User: How does this starting nanobody sit on its target, a DUF4157 domain-containing protein from Chryseosolibacter?

Target: MLPLKIYTRKRIFNYYTGLSFFIFIWISKLTKDETRLVRHEKIHFLQQVEMLFIFHWLLYAYFYIVSRAKGHGHYVAYRYNPFEIEAYDNEHDVNYLKTRGYFAWAGYVRKYHEFLSRNFEGLPRTRNTIY

Nanobody: QVQLQESGGGLVQAGDSLRLSCTTSGSTDYEYGMGWFRQAPGEEREFGASIDPIGYTYYADSVKGRFTISRDNAKNTVYLQMNSLKAEDTAVYYCAAWDPGSYPPKDNYEYWGQGTQVTVSS

Structure prediction before any mutation:
Amino acid sequence: MLPLKIYTRKRIFNYYTGLSFFIFIWISKLTKDETRLVRHEKIHFLQQVEMLFIFHWLLYAYFYIVSRAKGHGHYVAYRYNPFEIEAYDNEHDVNYLKTRGYFAWAGYVRKYHEFLSRNFEGLPRTRNTIY
Amino acid sequence: QVQLQESGGGLVQAGDSLRLSCTTSGSTDYEYGMGWFRQAPGEEREFGASIDPIGYTYYADSVKGRFTISRDNAKNTVYLQMNSLKAEDTAVYYCAAWDPGSYPPKDNYEYWGQGTQVTVSS
């Protein structure tokens, strides 16, 4: 019964409450909303399955690196990766896993390009390396 | 250290509107992500709405279309505009914040306000 769910008592590597890699999802017991978090990580599992895992990992890295090369910080590069946009946008929809179409992440590539072109420098009290 | 203070709660009639405010204080080098949660008597705290540091918003299905989250960075204030209120919206509403430089924004809201009561009578 995939993906295999693994519970932890602490944050994973002192940072994450959830992680999806290969056939596993890790769920920290520190999460305040396990149902939402499990759905979020299962969206990432479906993304991996449909892309034979390795192609998802490579494309994820590509989107991240392109964002960093454009001068964005980790938050923008991570949060507005198309795979993460899909997961965050749909993690509250209890029916999403049943109704998700194949390659649904592709529908978020336009949003990725919109955020990729934005200039977040000059926001009060912000370092550009965060955005 | 970030501190959060909610205001604007109160008693209203079904169908009315109400705007909650959450003011942040304390030194930060960058904008934090903000969210509103609510807890009805005898229930667990549930997500309502959030706005991230660059303005991307999302909503729980139960409030989508009726509630609007917004931010005024000049005033360090996040608003929750609640329209078409129903009796089931009665709850204590909490403002929460997360630091985008420290953790992913999944459910790591590190800072919480004291809560403001919203009561909707029919």

Reply: All structures here are computed, as is every verdict on whether binding rises, falls or holds; nothing is measured. Numbering is sequential along each chain, not by an antibody scheme.

In CDR1, Tyr30 and Glu31 meet the target's C-terminal tail. In CDR2, Asp52 hydrogen-bonds to target Tyr75 and Tyr80, while Ile54 and Tyr56 lie against an aromatic patch including target Tyr80 and Phe115. In CDR3, Lys106 and Asp107 form salt bridges with target Glu41 and Arg36, respectively.

User: Does p.Pro100Val gain or lose affinity compared with this design?

Reply: It is predicted to lose affinity. Pro100 in CDR3 rests against target Tyr75, whereas the mutant has no reliable pose. Proline's ring may hold the loop in a shape that valine cannot maintain.

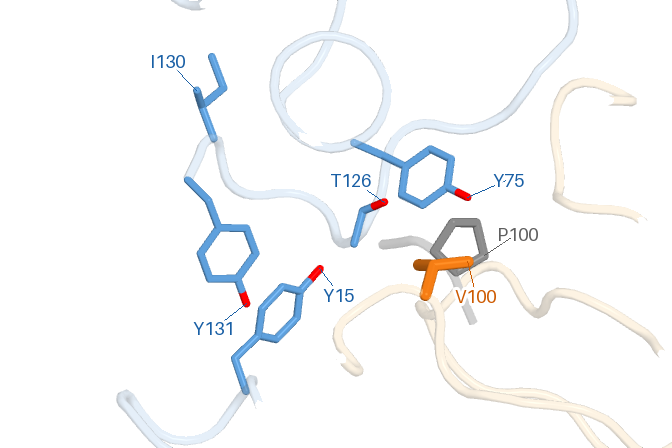
The p.Pro100Val site near target Tyr15, Tyr75 and Tyr131, with the old side chain gray, the new one orange and target residues blue. Throughout, dashed lines are the polar contacts of just the one model drawn; a bond that most other predictions lack is treated as absent in the text.

User: Claim: p.Tyr103Gly/p.Asn108Asp binds better than the running best. Agree or disagree?

Reply: Agree, it is predicted to bind better and becomes the running best. In CDR3, Tyr103 leans on target Arg11, while Gly103 makes a backbone hydrogen bond to target Tyr15. Asn108 only grazes the target, but Asp108 settles against target Lys32, where a negative charge plausibly suits. Neither mutation can take the credit alone.

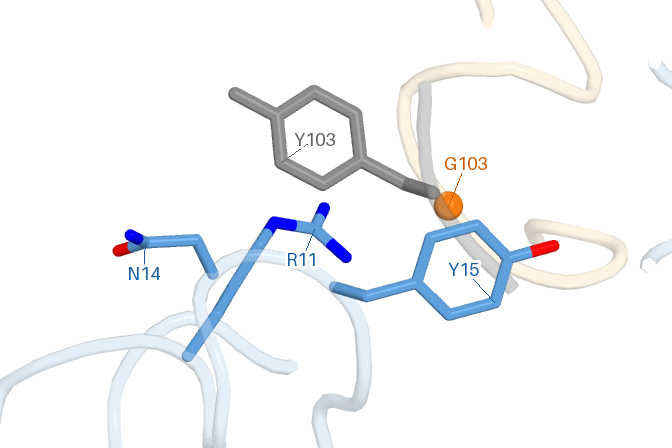
The p.Tyr103Gly site with target Arg11, Asn14 and Tyr15.

User: Would p.Gly103Lys/p.Asp107Tyr leave binding unaffected?

Reply: No, predicted binding drops. Lys103 loses glycine's backbone bond to target Tyr15. Tyr107 gives up aspartate's salt bridge with target Arg36 and hydrogen bond to the Asp33 backbone, and merely brushes target Tyr88. Either loss could be responsible.

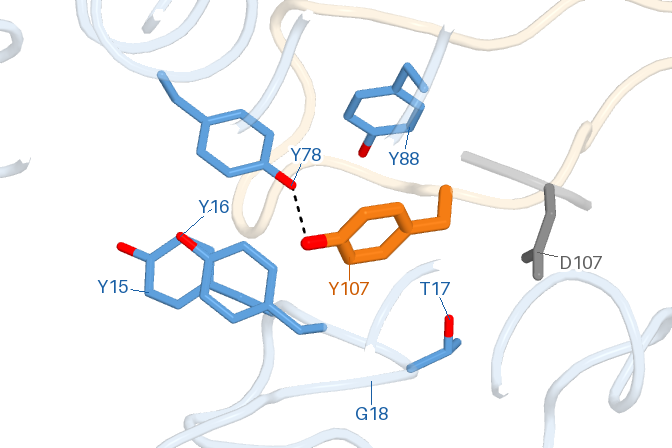
The p.Asp107Tyr site near target Tyr15, Tyr78 and Tyr88, with the old binder laid onto the new pose.

User: Does p.Pro105Ile gain or lose affinity?

Reply: It loses affinity in the prediction. Pro105 in CDR3 nestles against target Tyr75, Arg79 and Tyr88; isoleucine keeps only Tyr88, and binder Gly103 loses its bond to target Tyr15. A bulky, branched side chain may fit this stretch poorly.

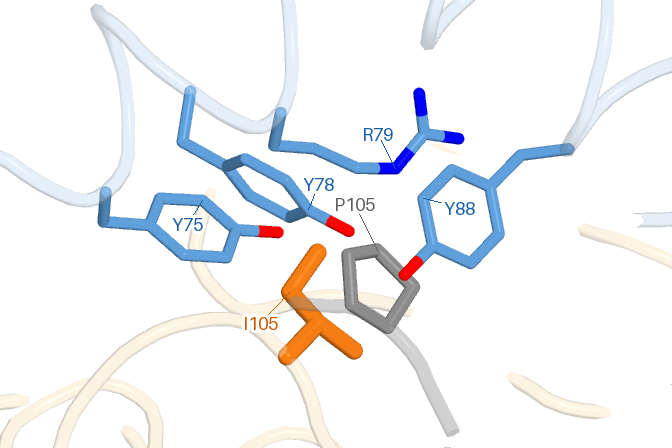
The p.Pro105Ile site with target Tyr75, Arg79 and Tyr88, the old binder laid onto the new pose.

User: Claim: p.Trp98Ile is a better binder than the running best.

Reply: Disagree; it is predicted to bind worse. Trp98 in CDR3 only grazes target Tyr75, yet with isoleucine that touch disappears and the pose shifts, parting binder Tyr30 from target Tyr131. The large ring may support the binding loops.

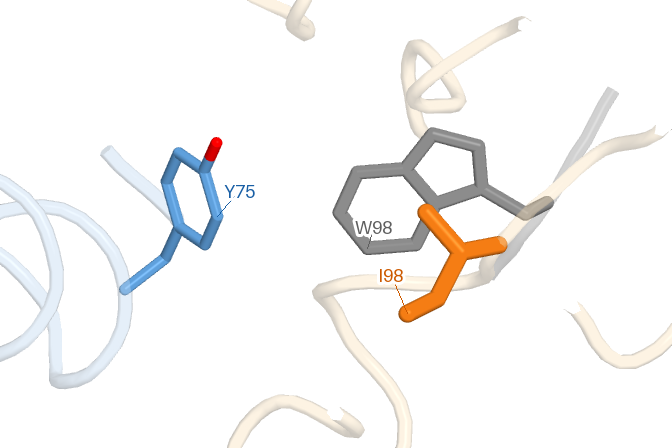
The p.Trp98Ile site with target Tyr75.

User: Is it true that p.Ile54Val would leave binding unchanged?

Reply: No, binding is expected to fall. Ile54 in CDR2 reaches target Val76, Tyr80, Phe115, Phe120 and Tyr131. Valine keeps Tyr80 and Phe120 and picks up Tyr75, but loses the rest. One carbon smaller, it probably fills this hydrophobic patch less well.

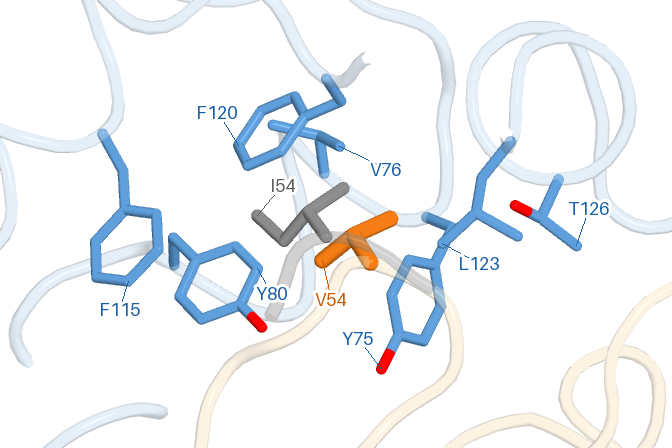
The p.Ile54Val site with target Tyr75, Val76, Tyr80, Phe115 and Phe120.

User: Does affinity rise or fall with p.Tyr30Phe?

Reply: Computed affinity falls. Tyr30 in CDR1 lies against target Ile130 and Tyr131, whereas phenylalanine finds no lasting contact, and binder Glu31 loses its backbone bond to target Tyr131. Tyr30 shows no hydrogen bond to the target, so why its hydroxyl matters is unclear.

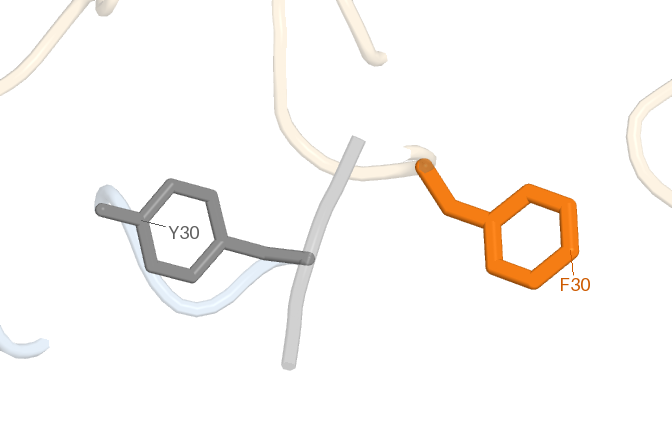
The p.Tyr30Phe site, with the old binder laid onto the new pose and no target residue close enough to draw.

User: Claim: p.Asp52Trp improves on the running best.

Reply: Disagree; it is predicted to bind far worse. Asp52 in CDR2 hydrogen-bonds to target Tyr75 and Tyr80, and the mutant cannot be placed with confidence. Tryptophan lacks the carboxylate that accepts those bonds and is probably too large for the space.

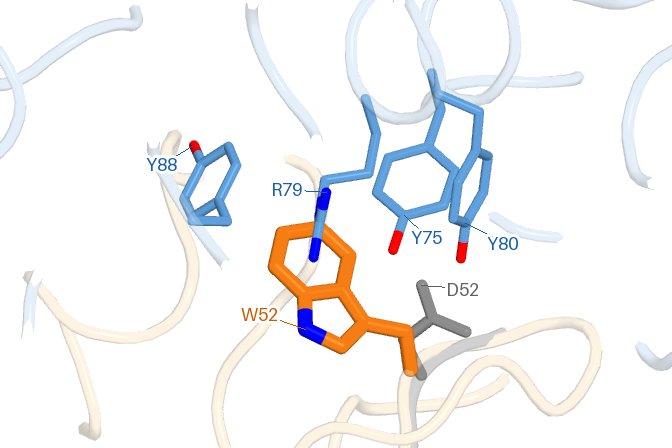
The p.Asp52Trp site with target Tyr75, Arg79, Tyr80 and Tyr88.

User: Would p.Tyr58Lys leave binding as it is?

Reply: No, predicted binding rises, and this becomes the running best. Tyr58 in CDR2 simply rests on target His92. Lysine forms a salt bridge with target Glu91 and a hydrogen bond to the target's Tyr88 backbone, so a long, positive side chain appears to suit this acidic edge. Binder Glu31 also gains a salt bridge with target Arg125, though CDR3 loses backbone bonds to target Tyr15.

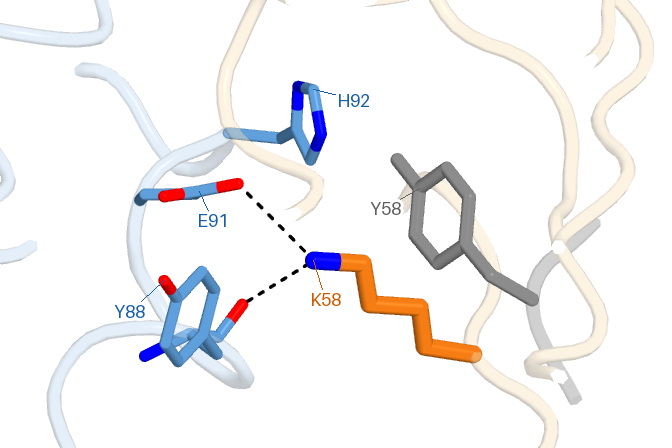
The p.Tyr58Lys site with target Tyr88, Glu91 and His92.

User: Does p.Trp98Tyr gain or lose affinity?

Reply: Neither; predicted affinity is about conserved, and Trp98 stays. Tryptophan now sits against target Tyr75, which tyrosine touches more lightly. Given the isoleucine result, an aromatic ring may be what this position needs.

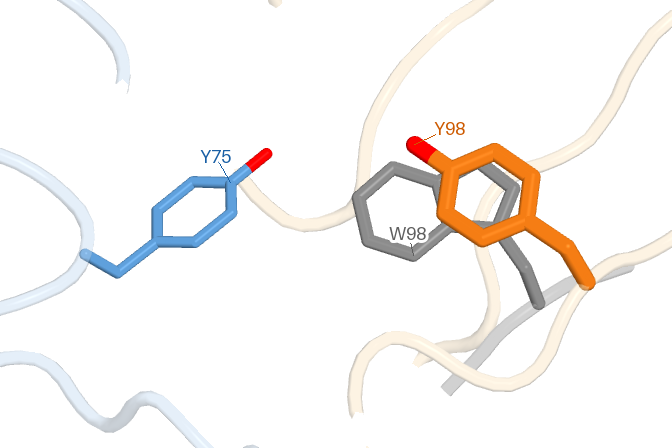
The p.Trp98Tyr site with target Tyr75.

User: Claim: p.Tyr56Phe binds better than the running best.

Reply: Disagree; the model has it binding worse. In CDR2, phenylalanine keeps tyrosine's packing against target Tyr80, Lys111 and Phe115, but loses the hydrogen bonds to target Asp89 and Lys111. The hydroxyl therefore seems to contribute something the ring cannot.

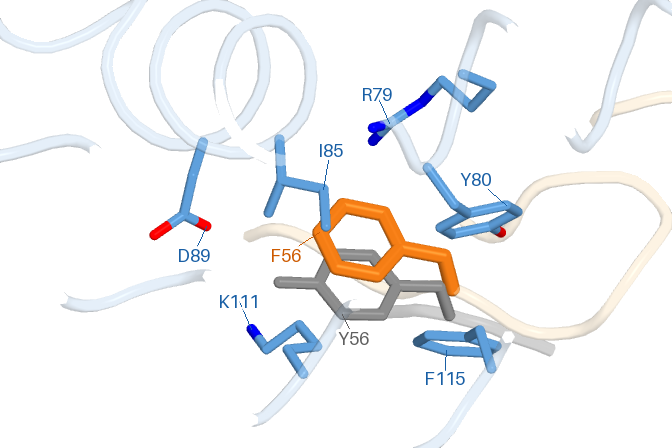
The p.Tyr56Phe site with target Tyr80, Asp89, Lys111 and Phe115.

User: Is binding unaffected by p.Gly103Asn?

Reply: Yes, essentially unaffected in the prediction, so Gly103 stays. In this running best, glycine only skims target Arg11 and Tyr15, and asparagine skims Arg11. With so little contact, a small polar side chain seems to be tolerated.

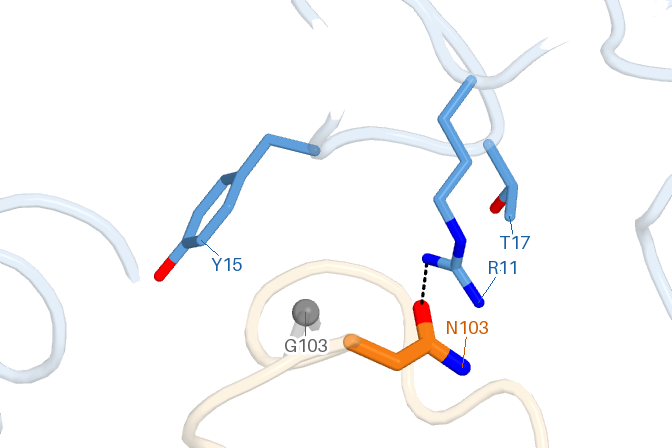
The p.Gly103Asn site with target Arg11, Tyr15 and Thr17.

User: Does p.Lys106Asp/p.Asp107Arg gain or lose affinity?

Reply: It is predicted to lose affinity. Lys106 lies along target Leu37, His40 and Tyr88 and pairs with Glu41; aspartate loses all of this. Asp107 by now has no stable contact, and arginine there bridges to target Glu91 but sits near the like-charged Arg36. Losing the lysine is a plausible cause, though the mutations are not separated.

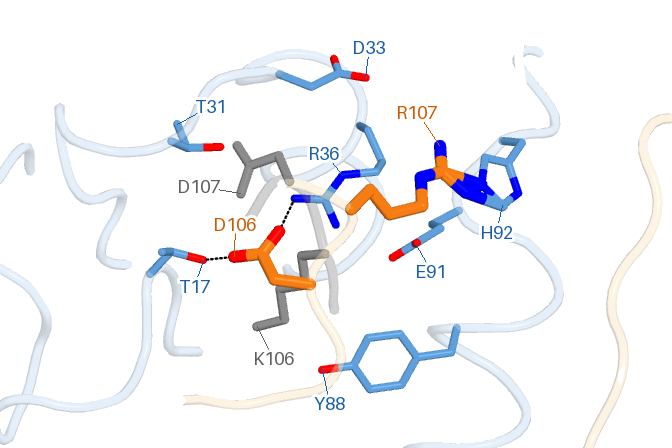
The p.Lys106Asp/p.Asp107Arg sites with target Thr17, Arg36, Tyr88 and Glu91.

User: Claim: p.Asp107Glu beats the running best.

Reply: Agree, it is predicted to bind better and is carried forward. Where aspartate has no lasting partner, glutamate forms a salt bridge with target Arg79 and lies against target Tyr88. Its extra methylene probably supplies the reach, apparently outweighing the like charge of nearby target Glu91.

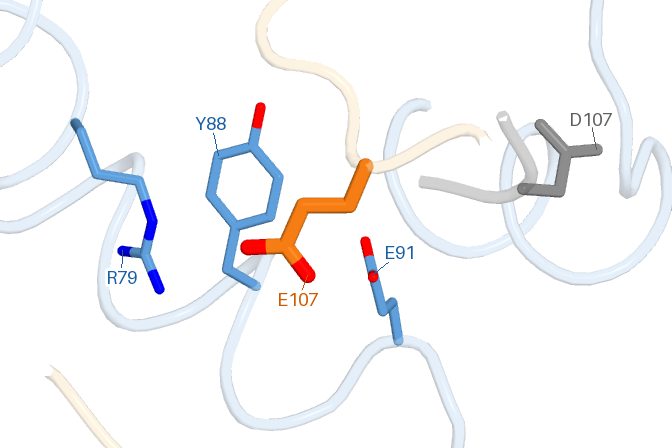
The p.Asp107Glu site with target Arg79, Tyr88 and Glu91, the old binder laid onto the new pose.

User: Would p.Tyr56Lys leave binding unaffected?

Reply: No, predicted binding drops sharply, and no dependable pose emerges. Lysine has no ring to lay against target Tyr80 and Phe115. It might pair with target Asp89, but would also bring a positive charge toward target Lys111, whereas tyrosine hydrogen-bonds to both.

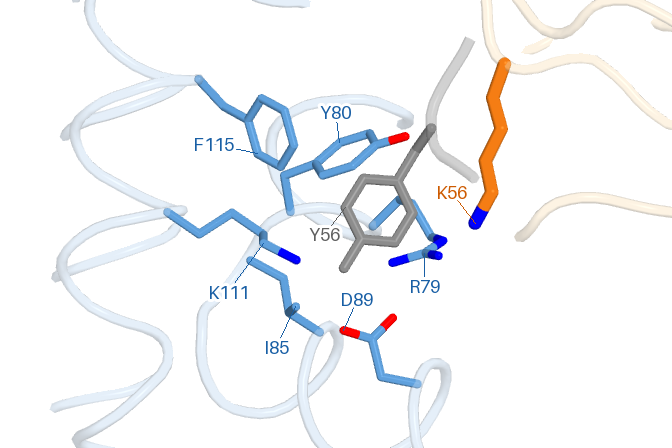
The p.Tyr56Lys site with target Tyr80, Asp89, Lys111 and Phe115.

User: Does p.Tyr56Ser/p.Glu107Arg gain or lose affinity?

Reply: It loses a great deal of predicted affinity and has no trustworthy pose. Serine keeps a hydroxyl but lacks tyrosine's ring and reach, while arginine reverses the charge that pairs with target Arg79. Either could do harm, and their shares are unknown.

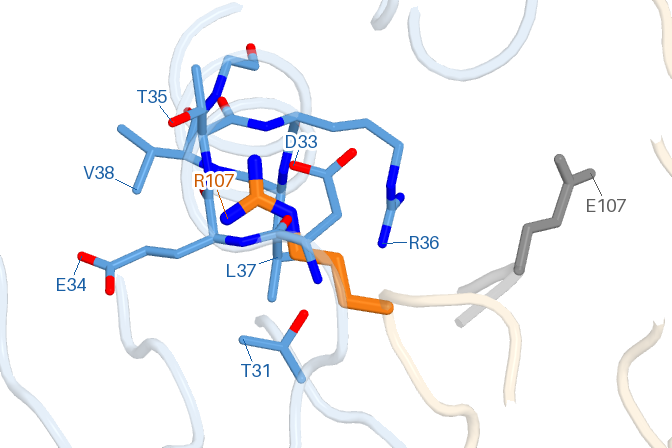
The p.Glu107Arg site near target Asp33, Glu34, Arg36 and Arg39, with the mutant laid onto the earlier design's pose.

User: Claim: p.Pro105Gly is a better binder than the running best.

Reply: Agree, it is predicted to bind better and becomes the running best. Pro105 at this stage hardly touches target Tyr15, while glycine forms a backbone-to-backbone hydrogen bond with it. Binder Gly103 gains a bond to target Arg11, and binder Lys106 trades bonds to target His40 and Tyr78 for ones to Thr17 and Gly18. Since isoleucine fares worse than proline in an earlier design, glycine's small size and flexibility may be what lets the backbone approach.

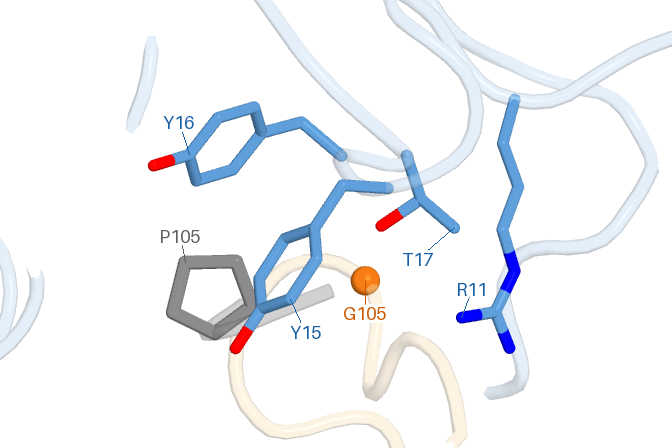
The p.Pro105Gly site with target Arg11, Tyr15, Tyr16 and Thr17, the old binder laid onto the new pose.

User: Is it true that p.Glu31Asp would leave binding unaffected?

Reply: Yes, predicted binding is about the same, so Glu31 stays. In CDR1, glutamate rests on target Pro124, which the shorter aspartate only brushes. This contact seems to contribute little.

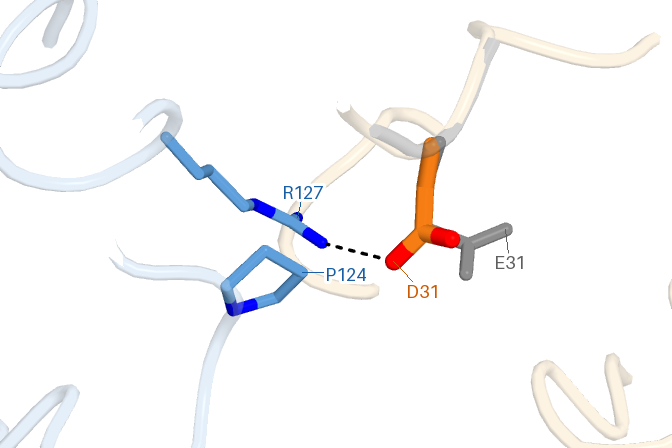
The p.Glu31Asp site with target Pro124 and Arg127.

User: Which design is best overall?

Reply: The one carrying p.Tyr58Lys/p.Tyr103Gly/p.Pro105Gly/p.Asp107Glu/p.Asn108Asp. It has a confidently modelled interface and is predicted to bind far better than the start.

Its sequence: QVQLQESGGGLVQAGDSLRLSCTTSGSTDYEYGMGWFRQAPGEEREFGASIDPIGYTKYADSVKGRFTISRDNAKNTVYLQMNSLKAEDTAVYYCAAWDPGSGPGKEDYEYWGQGTQVTVSS

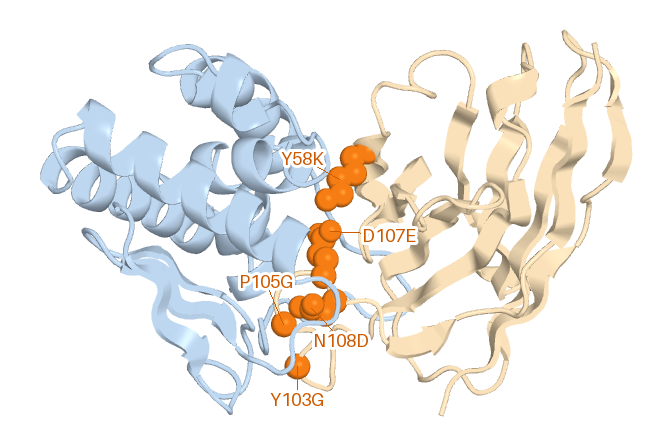
The whole final complex, with the target pale blue, the binder pale orange and side chains that differ from the start as orange spheres.

User: What does this target want from a binder?

Reply: The predictions favor a CDR2 closely fitted to the target's aromatic patch: a small hydrogen-bond acceptor, Asp52, for target Tyr75 and Tyr80; the hydrophobic bulk of Ile54 against target Tyr80 and Phe120; and both ring and hydroxyl of Tyr56, for target Phe115, Asp89 and Lys111.

Around it they favor complementary charges with enough reach: binder Lys58 to target Glu91, Lys106 to Glu41, Glu107 to Arg79 and Asp108 to Arg36, although Lys106 and Asp108 are never assessed alone. In CDR3 they favor an aromatic at 98, proline at 100, glycine or asparagine at 103, and glycine at 105, whose backbone meets target Tyr15.

They disfavor bulk at binder position 52, shortening Ile54, replacing Tyr56, removing the hydroxyl of Tyr30 and putting branched aliphatic residues at 98, 100 or 105. Charge reversals at 106 and 107 also look unfavorable, though that evidence comes only from double mutants.